Interviewer: The target is lysozyme from a Pelagibacteraceae bacterium.

Target sequence: MFKKPNLDFISYIKLKYINLKKRIKTNEGFSARPYKDQLGYYTIGYGHLIKKNESTYLKKNFTKKHFEHLFEKDFCLAVNFYKKFFCSNSFKKNERELLIEMIFQIGGPGVLKFKKMINNIKNNKKYMAALEMKKSIWYKQTPARVENLIKYFLYS

Starting minibinder: KKLTEKELTALAEKILKKYENPETGEIDFMAMSFEEMELVIDAANILEKKFKPEAMELFKGTGLSEEEKEEKAEDVMEEEADKLD

Computed backbone of the complex, before any changes:
């Protein structure tokens, strides 16, 4: 019989979200060199938006292991935001993962603006929540990304 | 010299506690140095490696490929971690 692991917070997050992290990495793709995303922003690794104080990413090469750690940092930040602003709600696994992935993609403050979507999720109206996502500027800018999230949310 | 797994895990736990807000339980990852974060991630990887072979044993003799067994083992580990909430 499989024994439950003795987990700390970081090990818990790694085990709890194995498949979500794989999905995010696949959707973002990997680049060891800077590139511009669909909106023209400099990006590196697994969808990491290069900050103004991170200009070394434009000048130097870094290892794959470095970008693996950078992804884990970015993902932990998304989970931390979820816990801070959504943890008091009893969201199902697919709902929690949708919110975490949205936080990763558009930032926590951006997700908080989706008030109608969040209300629809709380009221167990998943198809109405998906419709609210499709009304957004985010959907107009990146329709394939949002359709992919809706697919996993509705059918996983 | 390299730390033992026990020493690395203990150090990672100290780092997590150092940056933990005692009122909320929230950990301030932005305040960690990259070196501290690297240690925490390496410790988490060790714990994952300890439990993956046990989970894969559940699919021994199923006729699945090694890749399929790994995927299902990861699903089991994820499901078990969900129960700790």
């Amino acid at each position: 019989m499989f024994k439950k692991p003795n987990l700390d917070f970081i090990s818990y997050i790694k085990l709890k979200y194995i498949n979500l992290k794989k999905r995010i990495k696949t959707n973002e793709g990997f680049s060891a060199r800077p590139y511009k995303d669909q909106l023209g922003y400099y990006t590196i690794g697994y969808g990491h938006l290069i900050k103004k104080n991170e200009s070394t990413y434009l000048k130097k090469n870094f290892t794959k292991k470095h970008f693996e750690h950078l992804f884990e940092k970015d993902f932990c930040l998304a989970v931390n935001f979820y816990k801070k602003f959504f943890c008091s709600n009893s969201f199902k696994k697919n709902e929690r993962e949708l919110l975490i992935e949205m936080i990763f993609q558009i930032g926590g403050p951006g997700v908080l603006k989706f008030k109608k979507m969040i209300n629809n999720i709380k009221n167990n109206k998943k198809y109405m929540a998906a419709l609210e996502m499709k009304k957004s500027i985010w959907y107009k800018q990146t329709p394939a990304r949002v359709e992919n999230l809706i697919k996993y949310f509705l059918y996983s | 010299k390299k730390l033992t797994e026990k020493e690395l895990t203990a150090l990672a736990e100290k780092i997590l506690k150092k940056y933990e807000n005692p009122e909320t339980g929230e950990i301030d990852f932005m305040a960690m140095s990259f070196e501290e974060m690297e240690l925490v991630i390496d410790a988490a990887n060790i714990l994952e490696k300890k439990f993956k072979p046990e989970a894969m044993e559940l699919f021994k003799g199923t006729g699945l490929s090694e890749e399929e067994k790994e995927e299902k083992a990861e699903d089991v580990m994820e499901e078990e971690a969900d129960k700790l909430d």

Designer: Every structure and every change in binding here is computed, not measured.

Interviewer: Is Met37 to Phe in the binder expected to enhance or reduce affinity?

Designer: It is expected to enhance it. Met37, in helix 2, rests against the target's Lys73, while Phe also reaches Glu72 and Cys76. The broad ring probably covers this patch more fully. The binder's Glu38 also gains a hydrogen bond to the target's His69. This mutant becomes the working design.

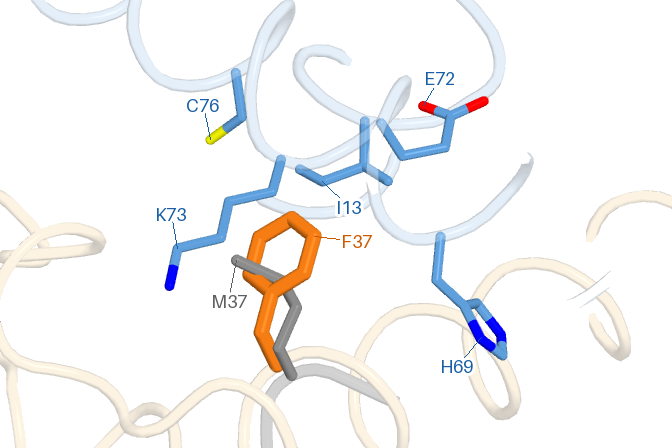
Met37 to Phe near the target's Glu72, Lys73 and Cys76, with the old side chain gray, the new one orange and target residues blue. These views use one predicted model apiece and draw its polar contacts as dashes; the text goes by what most predictions agree on, which may be fewer bonds.

Interviewer: How should Phe37 to Asp rank against the working design?

Designer: Far below it in predicted binding, with no reliable placement on the target. Asp presumably cannot replace the ring's nonpolar surface, and it would bring a negative charge near the target's Glu72. Phe stays.

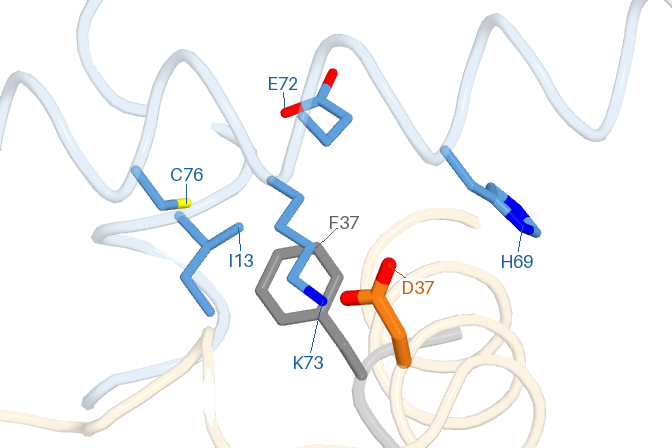
Phe37 to Asp, with the target's Glu72, Lys73 and Cys76.

Interviewer: Is the mutant with Val40 to Ala and Ala44 to Thr a stronger binder?

Designer: No, it is predicted to be weaker, so both are dropped. In helix 2, Val40 grazes the target's Phe9, and Ala grazes Ile10 instead. Thr44 keeps Ala's contact with Ile10 but trades Lys14 for Ser11. Lost nonpolar bulk at 40 or crowding at 44 could be responsible.

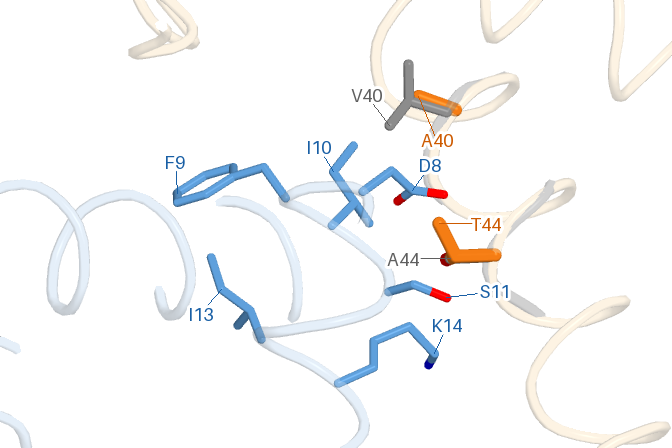
Val40 to Ala and Ala44 to Thr, with the target's Phe9, Ile10, Ser11 and Lys14.

Interviewer: Does Leu47 to Pro with Glu78 to Gln favor binding or disfavor it?

Designer: The model disfavors it, and neither is kept. Pro47 touches the target's Ser11 where Leu touched Ile10, and proline may strain helix 2. In helix 3, Gln78 escapes the like charge of the target's Glu97 but loses the salt bridge to Lys93, which the binder's Asp82 picks up. Either mutation could carry the cost.

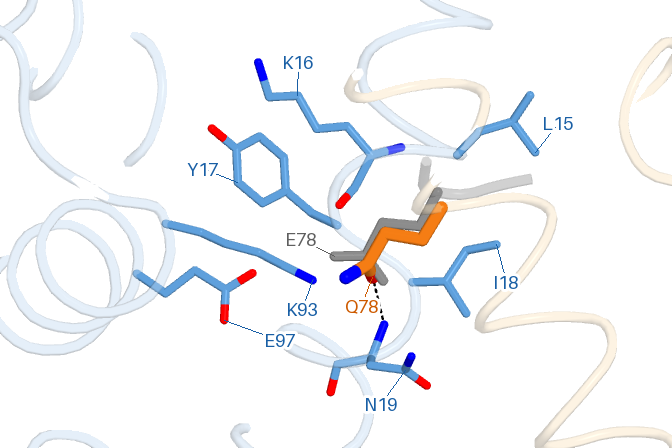
Glu78 to Gln, with the target's Lys16, Asn19, Lys93 and Glu97.

Interviewer: Would you estimate that Ser33 to Ile improves, impairs or maintains binding?

Designer: It likely impairs it severely, and the model finds no convincing complex. Ser33, in the loop before helix 2, only brushes the target's Lys73, so that contact explains little. A small polar residue may help start the helix, a job Ile does poorly. Ser stays.

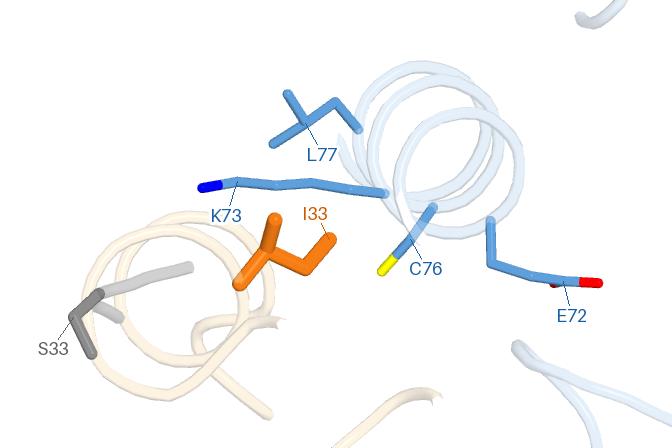
Ser33 to Ile laid onto the earlier design's pose, with the target's Glu72, Lys73, Cys76 and Leu77.

Interviewer: Is Glu13 to Ala an improvement over the working design?

Designer: No, it is predicted to be on par. Neither side chain at this helix 1 position holds a lasting contact with the target here, which may explain the indifference. Glu remains.

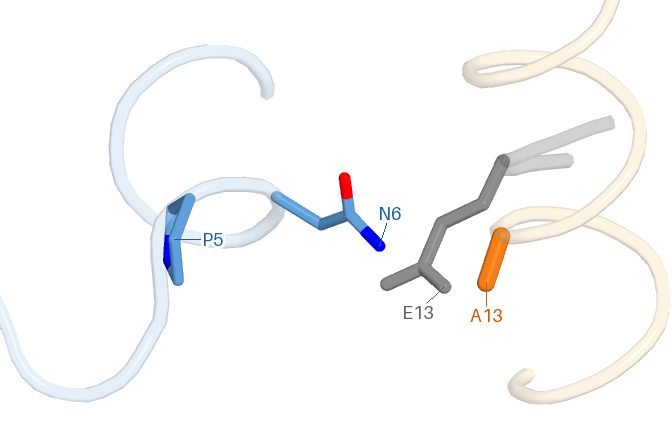
Glu13 to Ala, with the target's Pro5 and Asn6.

Interviewer: Should Phe51 to Tyr with Glu78 to Asp enhance or reduce affinity?

Designer: It is expected to do neither. The ring at 51, in helix 2, shifts from the target's Leu15 to Pro5. The shorter Asp78 gives up hydrogen bonds to Asn19, bonds to the Tyr17 backbone and retains the Lys93 salt bridge. Both may be tolerated, or their effects may cancel. Neither is carried forward.

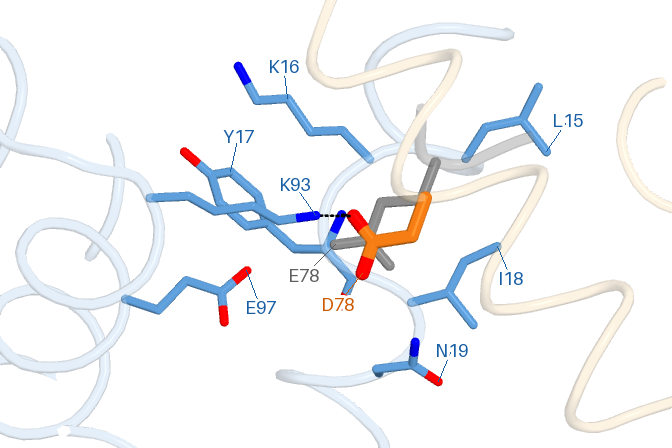
Glu78 to Asp, with the target's Tyr17, Asn19, Lys93 and Glu97.

Interviewer: Where does Ala55 to Val rank against the working design?

Designer: Above it in predicted binding, so it is kept. Neither residue at this helix 2 position touches the target consistently, so direct contacts don't explain the gain. The binder's Glu78 adds a hydrogen bond to the backbone of the target's Ile18, perhaps through a small shift in the helices.

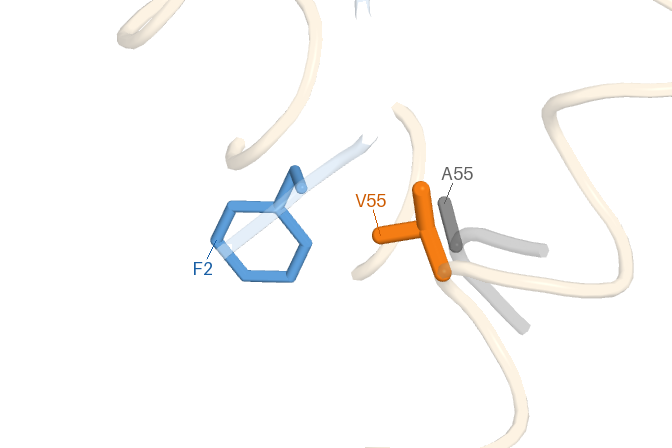
Ala55 to Val, with the target's Phe2.

Interviewer: Does Asn45 to Tyr make a stronger binder?

Designer: No, a weaker one by prediction. Asn45, in helix 2, hydrogen-bonds to the target's Lys14, whereas Tyr merely leans against it. Glu78's bond to the Ile18 backbone also goes, although the binder's Asp85 gains one to Tyr12. The lysine seems better served by a compact polar partner here, and Asn stays.

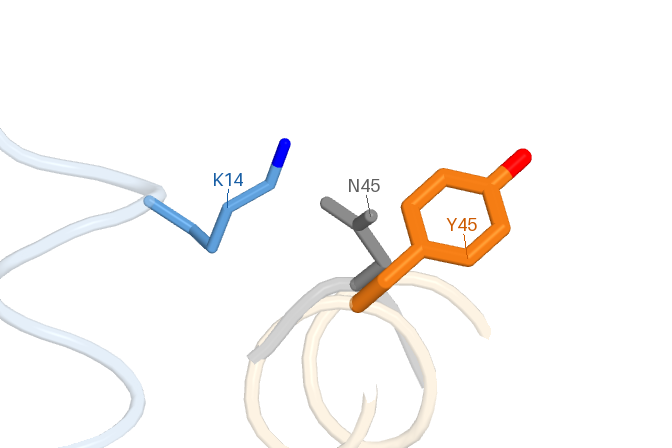
Asn45 to Tyr, with the target's Lys14.

Interviewer: Does Ile41 to Asp favor or disfavor binding?

Designer: The prediction favors it. Ile41, in helix 2, lies against the target's His69 and Glu72. Asp keeps those contacts and adds a salt bridge to Lys14 and a hydrogen bond to His69, while the binder's Glu38 loses its own bond to that histidine. The new pairings apparently outweigh the nearby negative charge of Glu72. Asp41 joins the working design.

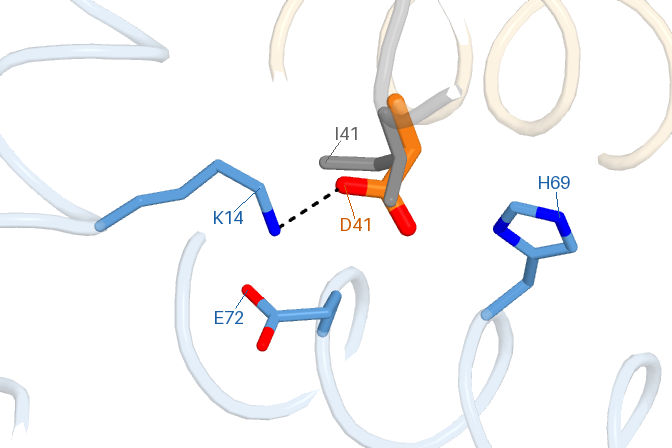
Ile41 to Asp, with the target's Lys14, His69 and Glu72.

Interviewer: Does Asp41 to Glu improve, impair or maintain binding?

Designer: It likely impairs it greatly. Glu has the same partners as Asp, and the only loss is distant, between the binder's Ala81 and the target's Tyr12. The contacts don't account for so large a drop, though the longer side chain may fit awkwardly. Asp stays.

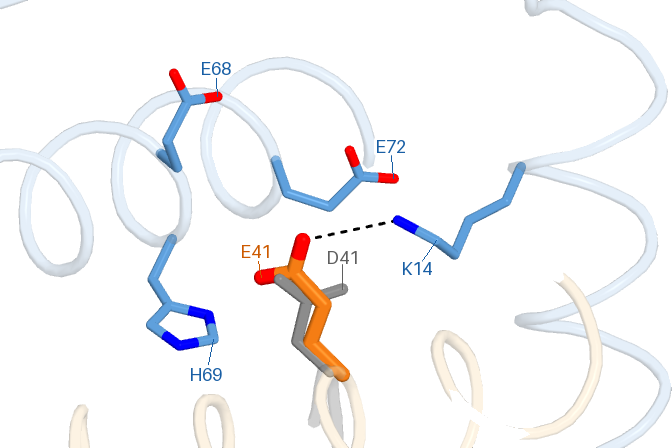
Asp41 to Glu, with the target's Lys14, Glu68, His69 and Glu72.

Interviewer: Is Phe29 to Leu with Asp75 to Pro an improvement?

Designer: No, it is a predicted step backward, and both are discarded. In the loop, Leu29 still meets the target's Phe9, Ile10 and Cys76, but exchanges Asn80 for Leu77. Pro75 loses Asp's hydrogen bond to the target's Asn19 and may distort helix 3. Their effects can't be separated.

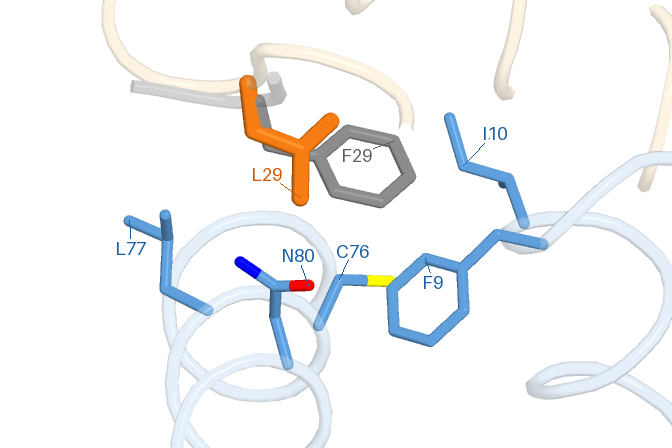
Phe29 to Leu, with the target's Phe9, Ile10, Cys76, Leu77 and Asn80.

Interviewer: Is Phe37 to Ile expected to enhance or reduce affinity?

Designer: It is expected to reduce it sharply, leaving no dependable bound arrangement. Nonpolar character alone seems insufficient. Met and Phe both extend farther than Ile or Asp, so reaching the target around Lys73 probably matters. Phe is retained.

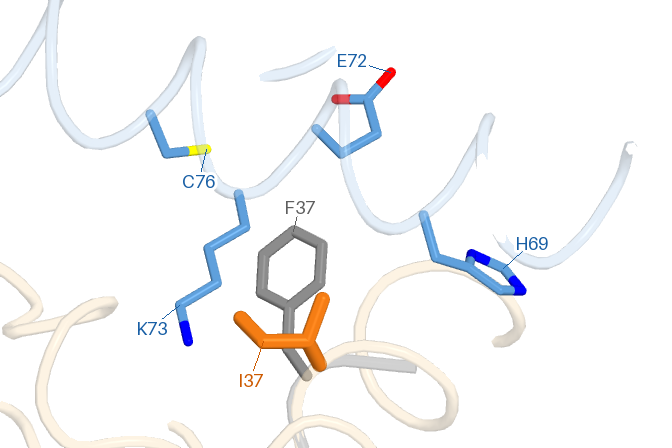
Phe37 to Ile, with the target's His69, Glu72, Lys73 and Cys76.

Interviewer: How does Asp42 to Met rank against the working design?

Designer: Below it in modelled binding. Asp42, in helix 2, forms a salt bridge with the target's Lys65 and a hydrogen bond with His69. Met makes neither and only skims the histidine, which plausibly explains the decline. Asp remains.

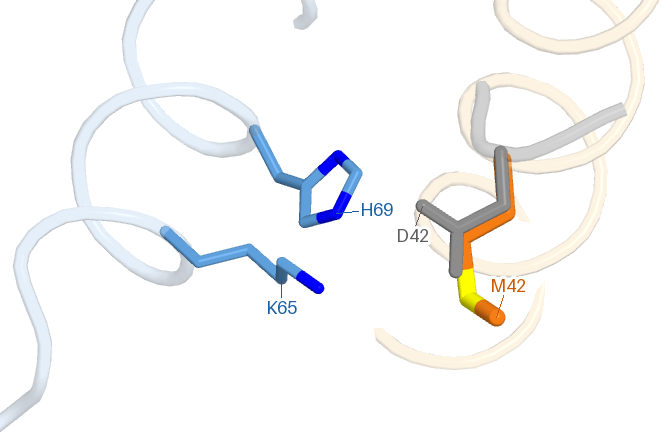
Asp42 to Met, with the target's Lys65 and His69.

Interviewer: Is the mutant with Glu48 to Tyr and Pro53 to Ala a stronger binder?

Designer: Yes, it is predicted to be stronger, and both are kept. In helix 2, Glu48 has only glancing contact with the target's Lys14, Leu15 and Ile18, whereas Tyr settles against them, its ring suiting their hydrocarbon surfaces. Position 53 has no stable target contact either way, but Ala may regularize the helix. The binder's Asp82 also gains a salt bridge to Lys93. Neither mutation can take sole credit.

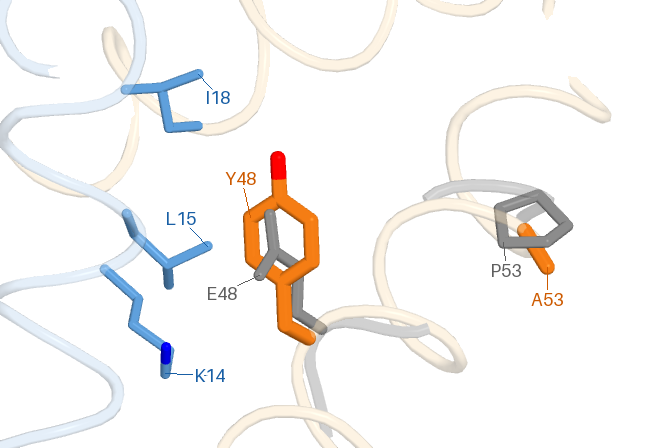
Glu48 to Tyr and Pro53 to Ala, with the target's Lys14, Leu15 and Ile18.

Interviewer: Which design comes out best overall?

Designer: That one, combining Met37 to Phe, Ile41 to Asp, Glu48 to Tyr, Pro53 to Ala and Ala55 to Val. Its predicted binding is far better than the starting design's, and its interface is modelled with confidence.

Final sequence: KKLTEKELTALAEKILKKYENPETGEIDFMAMSFEEFELVDDAANILYKKFKAEVMELFKGTGLSEEEKEEKAEDVMEEEADKLD

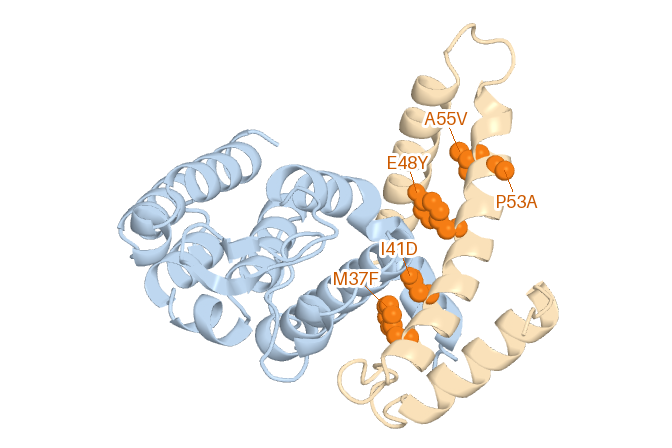
The whole final complex, with the target pale blue, the binder pale orange and side chains that differ from the start as orange spheres.

Interviewer: What does this target want from a binder?

Designer: The predictions favor aromatic cover beside well-placed polar groups. Phe37 lies over the target's Glu72, Lys73 and Cys76, with Phe29 nearby against Phe9, Ile10 and Leu77. Tyr48 covers Leu15 and Ile18, though its evidence is shared with Ala53.

On the polar side, they favor Asp41 between the target's Lys14 and His69, Asp42 facing Lys65 and His69, and Asn45 bonding to Lys14. In helix 3, the acidic Glu78 and Asp82 meet the target's positive patch of Lys16, Lys93 and Arg96, although neither is tested alone. Val55 is favored for reasons that remain unclear.

The clearest things to avoid are Asp or Ile at 37, Ile at 33 and Glu at 41. The predictions also discourage replacing the polar side chains at 42 and 45 with bulkier ones that lose their bonds, and both mutants that put proline into a helix fare worse, though each carries another mutation.